# A nanobody against a Pullulanibacillus post-transcriptional regulator

The surface this nanobody covers combines a helical face with a neighbouring loop on its target, a post-transcriptional regulator from Pullulanibacillus.

Target sequence: MHTMDKPIVHGEWDKRLQDLKPFIESKLQEFRLLGLTHIKEKELWAFIKEKMEKEGKKQKKQEWHLYEVVGHIMSVSVNDYMNKIRLEMFQGEDLLTMTQELL

Starting nanobody: QVKLQQSGGGLVQPGGSLRLSCAASESNIVKPISGWYRQAPGNQRELVATIDLLGTTDYADSVKGRFTISRDNAKNTVYLQMNNLEPGDTAVYYCNLYAMLPDGTNKKYWGQGTQVTVSS

The two are predicted to dock like this:
Amino acid sequence: MHTMDKPIVHGEWDKRLQDLKPFIESKLQEFRLLGLTHIKEKELWAFIKEKMEKEGKKQKKQEWHLYEVVGHIMSVSVNDYMNKIRLEMFQGEDLLTMTQELL
Amino acid sequence: QVKLQQSGGGLVQPGGSLRLSCAASESNIVKPISGWYRQAPGNQRELVATIDLLGTTDYADSVKGRFTISRDNAKNTVYLQMNNLEPGDTAVYYCNLYAMLPDGTNKKYWGQGTQVTVSS
């Protein structure tokens, strides 16, 4: 069985990070070219894992094929990350109702 | 540390125009999103307009068609052009930005506030 065929237990994606790293680096370059020049690999990867965590819970998914994880890496957009930032922009806001309207 | 310096407010008659400016003190930051908020006496602070890194803008319904957010990256400045002003636009206006710093940290910054008064 080749490493590429072996499924990944939900939440244990870092065990296959070496196989995923070229795709993460490609996405990182994409984000930086679009203007997020200070974004770090660990932050981008954490964001992608957070999305997979939520998706796996919705689907009650316990295992991931490597191609599925690569698919999530390649599909994440700068807009997705901007939406995360919009939500963080309003965290700790001293406006009583504004954050509720934006979530 | 980043400081936001606002300018451009004042007293104007209904139907008039003002342009607010918000200059950031530091140029070695990424600003994924910047915005303008306003707060009238006795009211909650409300979002007026945002502009993101991609140039996408969004506006509160009450200002659509009258206000325009823009930026000048060379001057590290965000603007709010306010046309056809109404007495209901009277408020203190605050600029706000989400900054990504070179060391990898992210912080929100607020300007000092600029009074806009629309009165005859």
């Amino acid at each position: 069985m080749h490493t590429m065929d072996k499924p990944i237990v939900h939440g244990e994606w870092d065990k296959r990070l070496q196989d995923l790293k070229p795709f993460i680096e490609s996405k990182l370059q994409e984000f930086r070219l679009l203007g997020l020049t200070h974004i770090k690999e660990k932050e981008l990867w954490a964001f992608i894992k957070e999305k997979m965590e939520k998706e796996g819970k919705k689907q009650k998914k316990q295992e991931w094929h490597l191609y599925e994880v690569v698919g999530h890496i390649m599909s994440v957009s700068v807009n997705d990350y901007m939406n995360k930032i919009r939500l963080e922009m309003f965290q700790g806001e001293d406006l009583l109702t504004m954050t509720q309207e934006l979530l | 540390q980043v400081k936001l310096q606002q300018s451009g407010g004042g007293l104007v008659q209904p139907g008039g125009s003002l342009r607010l400016s918000c200059a950031a003190s530091e140029s070695n930051i990424v600003k994924p999103i910047s915005g303008w908020y306003r707060q009238a006496p006795g009211n909650q602070r409300e979002l007026v307009a945002t502009i993101d890194l991609l140039g996408t803008t969004d506006y509160a319904d009450s200002v659509k068609g009258r206000f325009t957010i823009s930026r000048d990256n060379a001057k590290n400045t965000v603007y709010l052009q306010m046309n056809n002003l109404e007495p209901g636009d009277t408020a203190v206006y605050y600029c706000n930005l989400y900054a990504m710093l070179p060391d990898g940290t992210n912080k929100k910054y607020w300007g000092q506030g600029t009074q806009v008064t629309v009165s005859s």

Numbering runs sequentially along each chain, without an antibody scheme. Every structure and change in binding here is computed, not measured.

## Contacts around the target's H38 and M89

How would you characterise the impact of N28L with K108E on the bound state? It is predicted to be destabilised. In CDR1, N28 hydrogen-bonds to the target's H38, while K108 in CDR3 bonds to the backbone of the target's M89 and Q91. The mutant has no reliable pose, so neither mutation can be singled out.

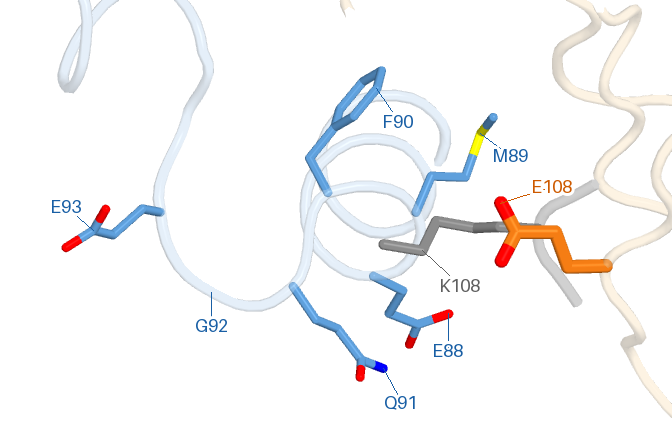
K108E near target residues E88 to E93, with the old side chain gray, the new one orange and the target blue. Dashes in these pictures mark polar contacts in a single prediction; the description keeps to bonds found in a majority of the models.

Does the I29E mutant outperform the best design so far? No, their predicted binding is alike. Both side chains at this CDR1 position only graze the target's H38, which may explain why a charge is tolerated.

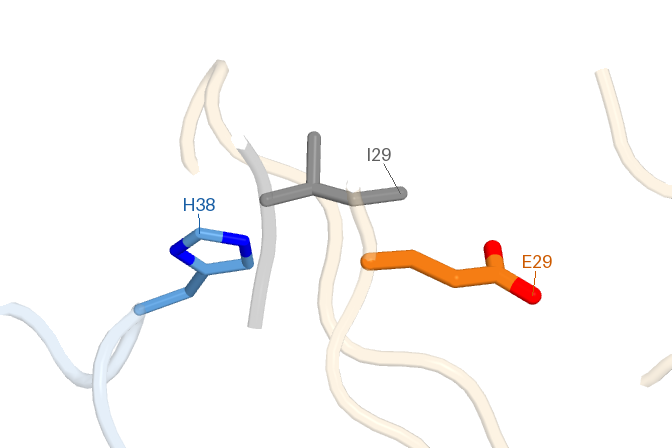
I29E beside the target's H38.

Is the nanobody a worse binder after N96G? No, it is predicted to bind about the same. N96 in CDR3 rests against the target's M89, which glycine hardly reaches, so that contact appears dispensable.

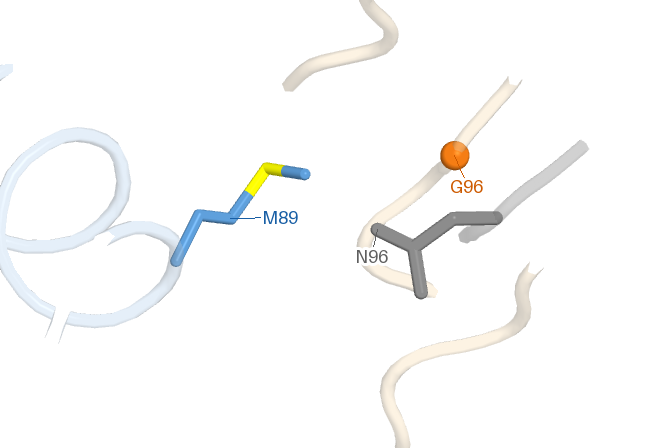
N96G beside the target's M89.

## CDR2 and the CDR3 loop

Does L53N with P102N improve the fit to the target? No, predicted binding is essentially unchanged. In CDR2, asparagine gives up most of leucine's packing against the target's G35, L36 and M82. In CDR3, N102 keeps the contact with the target's H38 and adds a backbone hydrogen bond to K40. Loss and gain may cancel.

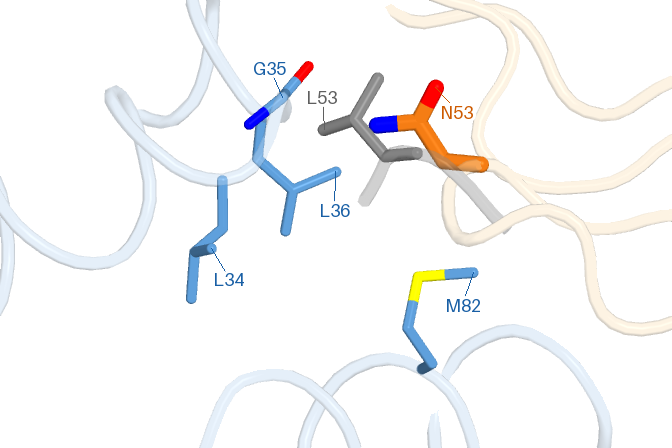
L53N with the target's L34, G35, L36 and M82.

If the binder carried D52Y, would it bind more strongly? No, predicted binding would weaken greatly. D52 in CDR2 forms a salt bridge with the target's R86, and the mutant cannot be placed with confidence. Tyrosine removes the negative charge and adds bulk, either of which could be responsible.

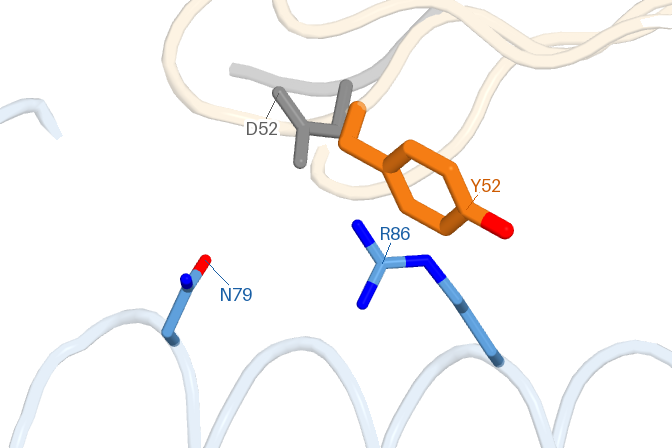
D52Y laid onto the earlier design's pose, near the target's N79 and R86.

Does K108S bring about stronger binding? No, the prediction roughly matches the best design so far. Serine gives up lysine's backbone hydrogen bonds and packing around the target's M89, apparently at little net cost.

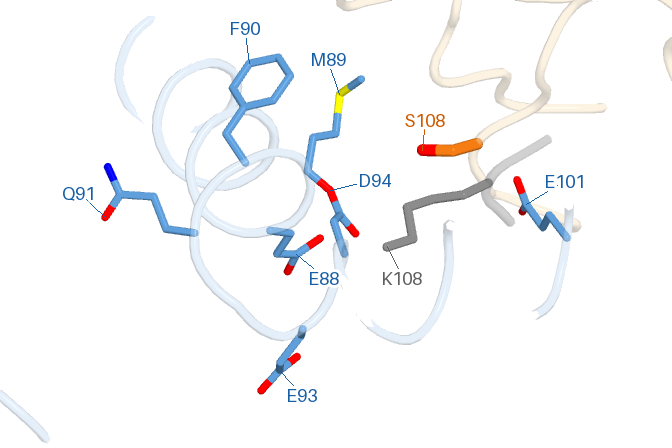
K108S near the target's M89, Q91, D94 and E101.

What does K108A do to the bound state? Its predicted stability is about the same. Alanine also loses lysine's bonds and merely brushes the target's M98, again suggesting that lysine is optional. The starting design remains the best so far.

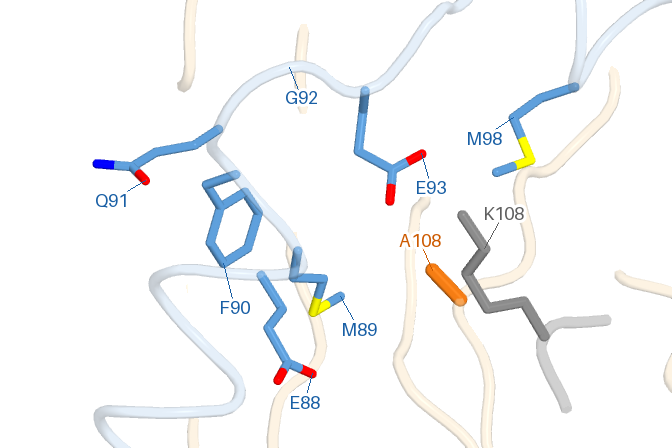
K108A near the target's M89, Q91 and M98.

## CDR1 on the helix and CDR3 by the loop

Does the mutant with I33L and L101Y outperform the best design so far? Yes, it is predicted to bind better, and both mutations are kept. In CDR1, leucine retains isoleucine's packing on the target's R86 and M89 and also reaches I85. Position 101 in CDR3 only skims the target's H38, before and after. Leucine's shape may suit the helix, but this pair alone cannot assign credit.

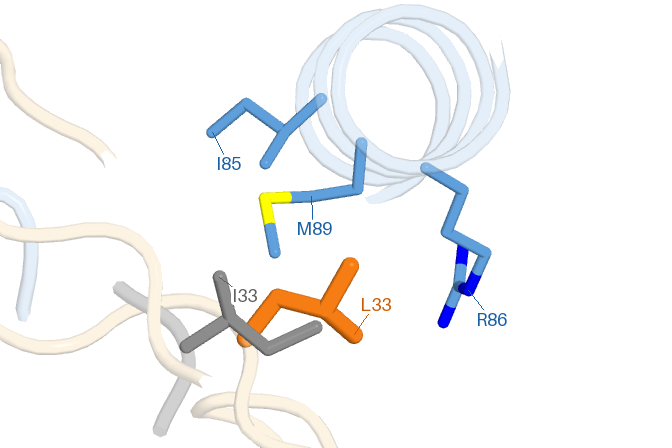
I33L against the target's I85, R86 and M89.

Is the nanobody a worse binder after L33V and G104F? No, predicted binding stays about level. Valine covers the same target residues as leucine. In CDR3, phenylalanine lies against the target's H38, I39 and K40, where glycine made little contact, but the binder's Y98 and P102 lose hydrogen bonds. These changes may offset each other.

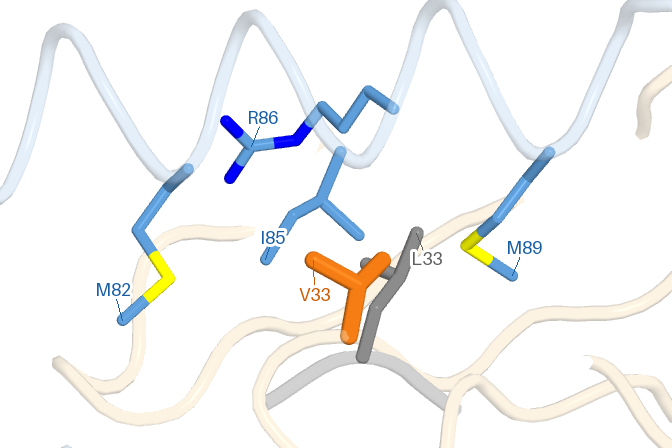
L33V with the target's M82, I85, R86 and M89.

Does P32L improve complementarity with the target? Yes, predicted binding improves, and the mutation is carried forward. Proline in CDR1 contacts the target's M82 and I85, whereas leucine packs only against I85. The binder's Y98 gains packing on the target's E88, though other contacts are lost. Replacing the rigid proline may let the loop settle more comfortably.

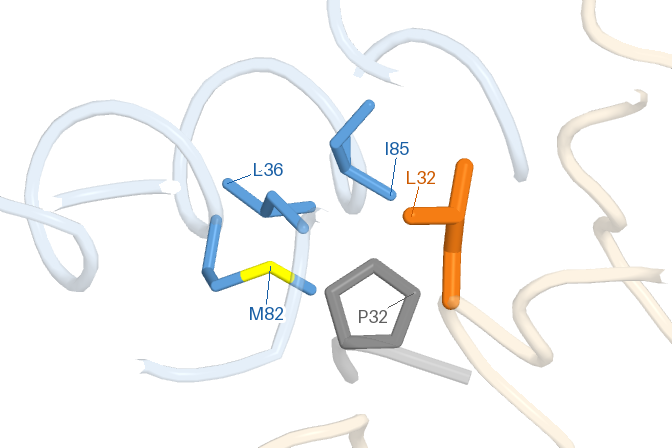
P32L with the target's L36, M82 and I85.

If the binder carried Y101L, would its binding get stronger? Yes, it is predicted to, so the restored leucine stays. Either residue scarcely meets the target's H38, and the effect looks indirect: the binder's N28 gains a backbone hydrogen bond to H38, and its M100 reaches the target's Y81. This suggests that I33L drove the earlier paired gain.

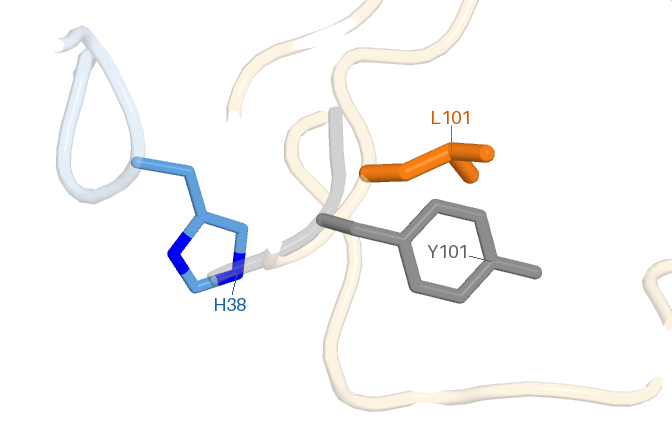
Y101L beside the target's H38.

Does L32Y bring about stronger binding than the best design so far? No, predicted binding weakens sharply. Tyrosine adds the target's L36 and M82 to leucine's contact with I85, yet the binder's D52, M100 and P102 each lose an interaction. The large ring may push neighbouring loops out of place.

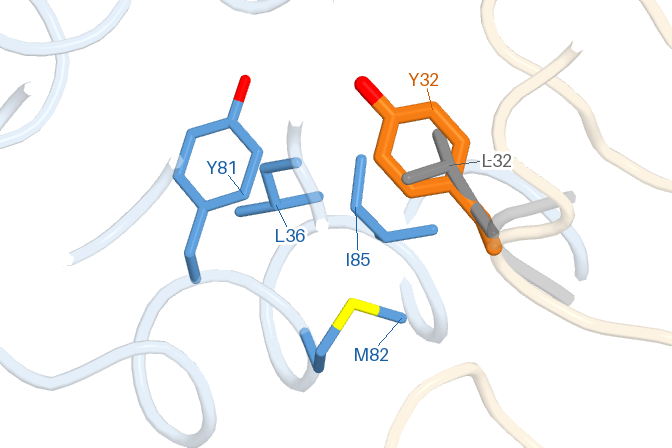
L32Y among the target's L36, Y81, M82 and I85.

## Across the three CDRs

How do N28R and Y98D affect the bound state? They are predicted to destabilise it. R28 keeps the backbone bond to the target's H38 but loses asparagine's side-chain bond. Y98 in CDR3 lies across the target's I85, E88 and M89 and hydrogen-bonds to E88, while aspartate hardly reaches I85 and could be repelled by E88. Either mutation may contribute.

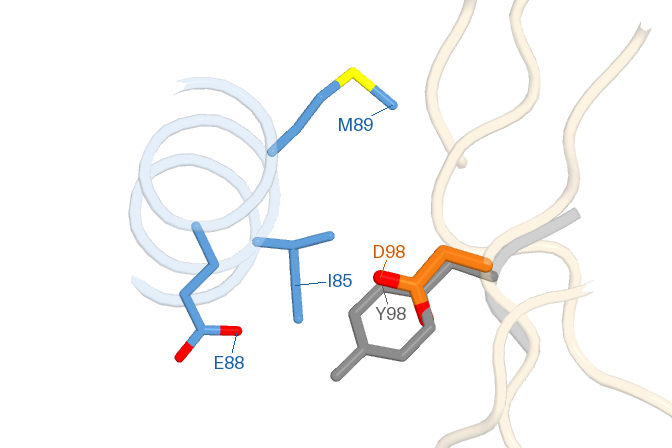
Y98D with the target's I85, E88 and M89.

Does the G104E mutant outperform the best design so far? No, it is predicted to underperform. Glycine sits lightly against the target's H38 and K40, and glutamate finds no lasting partner. The binder's N28 loses its backbone bond and M100 some packing, which suggests a disturbance beyond the mutated position.

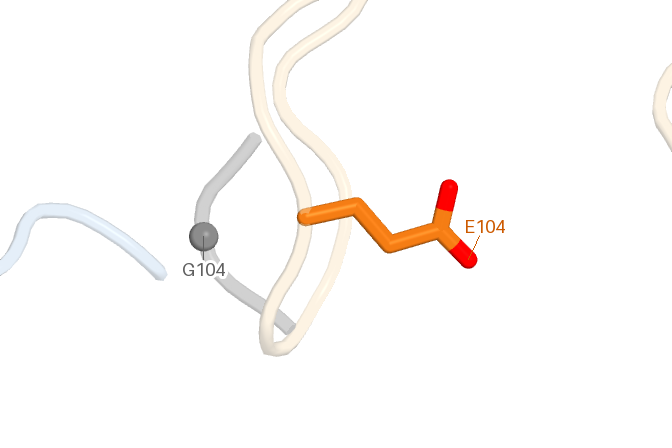
G104E with the old binder laid onto the new pose and no target residue close enough to draw.

Is the nanobody a worse binder after L53I and D103E? Yes, it is predicted to bind worse. Isoleucine keeps the target's G35 and M82 but loses L36, and the binder's L54 slips off M82. Both acids at CDR3 position 103 only graze the target's K40. Lost packing is a tempting explanation, but the earlier L53N pair lost more without penalty, so the cause is unclear.

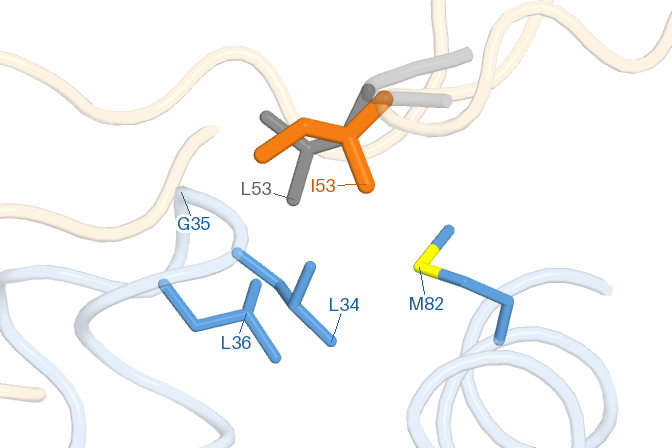
L53I with the target's L34, G35, L36 and M82.

Does L33P improve the fit at the interface? No, predicted binding becomes far worse. Proline keeps the target's M89 and trades R86 for I85. That small exchange hardly explains the drop, but proline also restricts the backbone and removes its amide hydrogen, unlike isoleucine, leucine or valine.

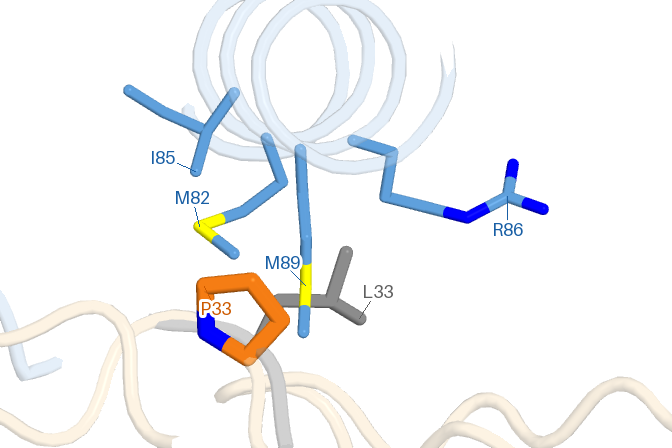
L33P with the target's M82, I85, R86 and M89.

If the binder carried G104K, would it bind more strongly? No, predicted binding would fall steeply. Lysine packs against the target's K40 and E43, beyond glycine's light touch, while the binder's P102 loses its backbone bond to K40. Both charges fare poorly here, whereas phenylalanine was tolerated alongside L33V in an earlier design, so charge may matter more than size.

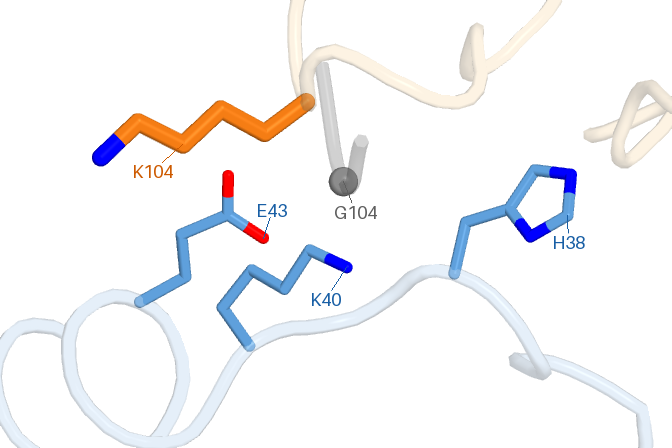
G104K near the target's H38, K40 and E43.

Does V30S bring about stronger binding? No, predicted binding weakens. Valine in CDR1 packs against the target's L36 and H38, and serine instead hydrogen-bonds to the backbone of G35 and T37. Those bonds, which compete with water, probably fail to repay the lost nonpolar contact.

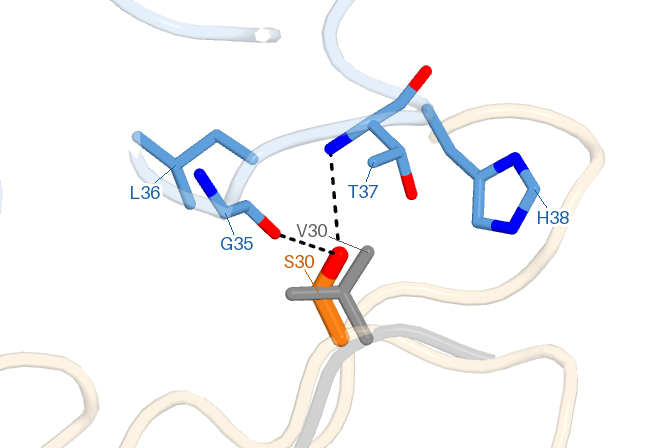
V30S with target residues G35 to H38.

## The whole interface

The best design overall is the one reached with Y101L, which differs from the start only by P32L and I33L. It is predicted to bind far better than the start, with moderate confidence in the modelled interface.

Final nanobody: QVKLQQSGGGLVQPGGSLRLSCAASESNIVKLLSGWYRQAPGNQRELVATIDLLGTTDYADSVKGRFTISRDNAKNTVYLQMNNLEPGDTAVYYCNLYAMLPDGTNKKYWGQGTQVTVSS

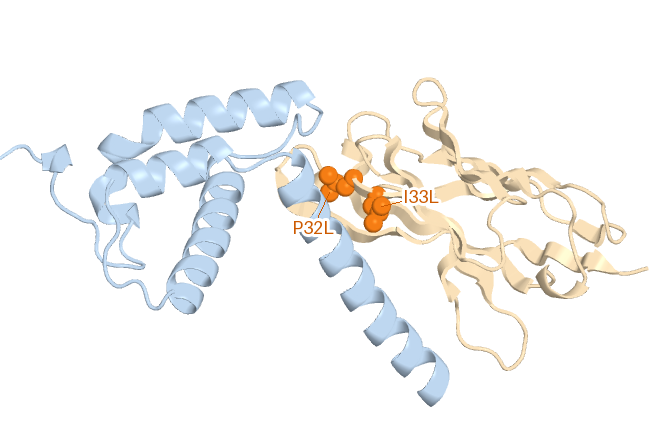
The final complex, with the target pale blue, the binder pale orange and the side chains that differ from the start as orange spheres.

On the target's helix, the predictions favor medium-sized aliphatic side chains in CDR1: leucine at 32 against I85, and leucine at 33 against R86 and M89. They also favor keeping the binder's D52 as an acidic partner for the target's R86. The binder's Y98 spans the helix and L53 and L54 cover the target's M82, though their individual worth is untested.

At the target's loop, the predictions favor nonpolar V30 against L36 and H38, with leucine rather than tyrosine at binder position 101 and glycine at 104. Keeping the binder's N28 bonded to H38 looks prudent, although it was only changed in pairs. Binder positions 29, 96 and 108 appear more forgiving.

The predictions argue against tyrosine at binder positions 32 and 52, proline at 33, serine at 30, and either charge at 104. Extra contact from one side chain is no guarantee of stronger predicted binding, especially when its neighbours lose theirs.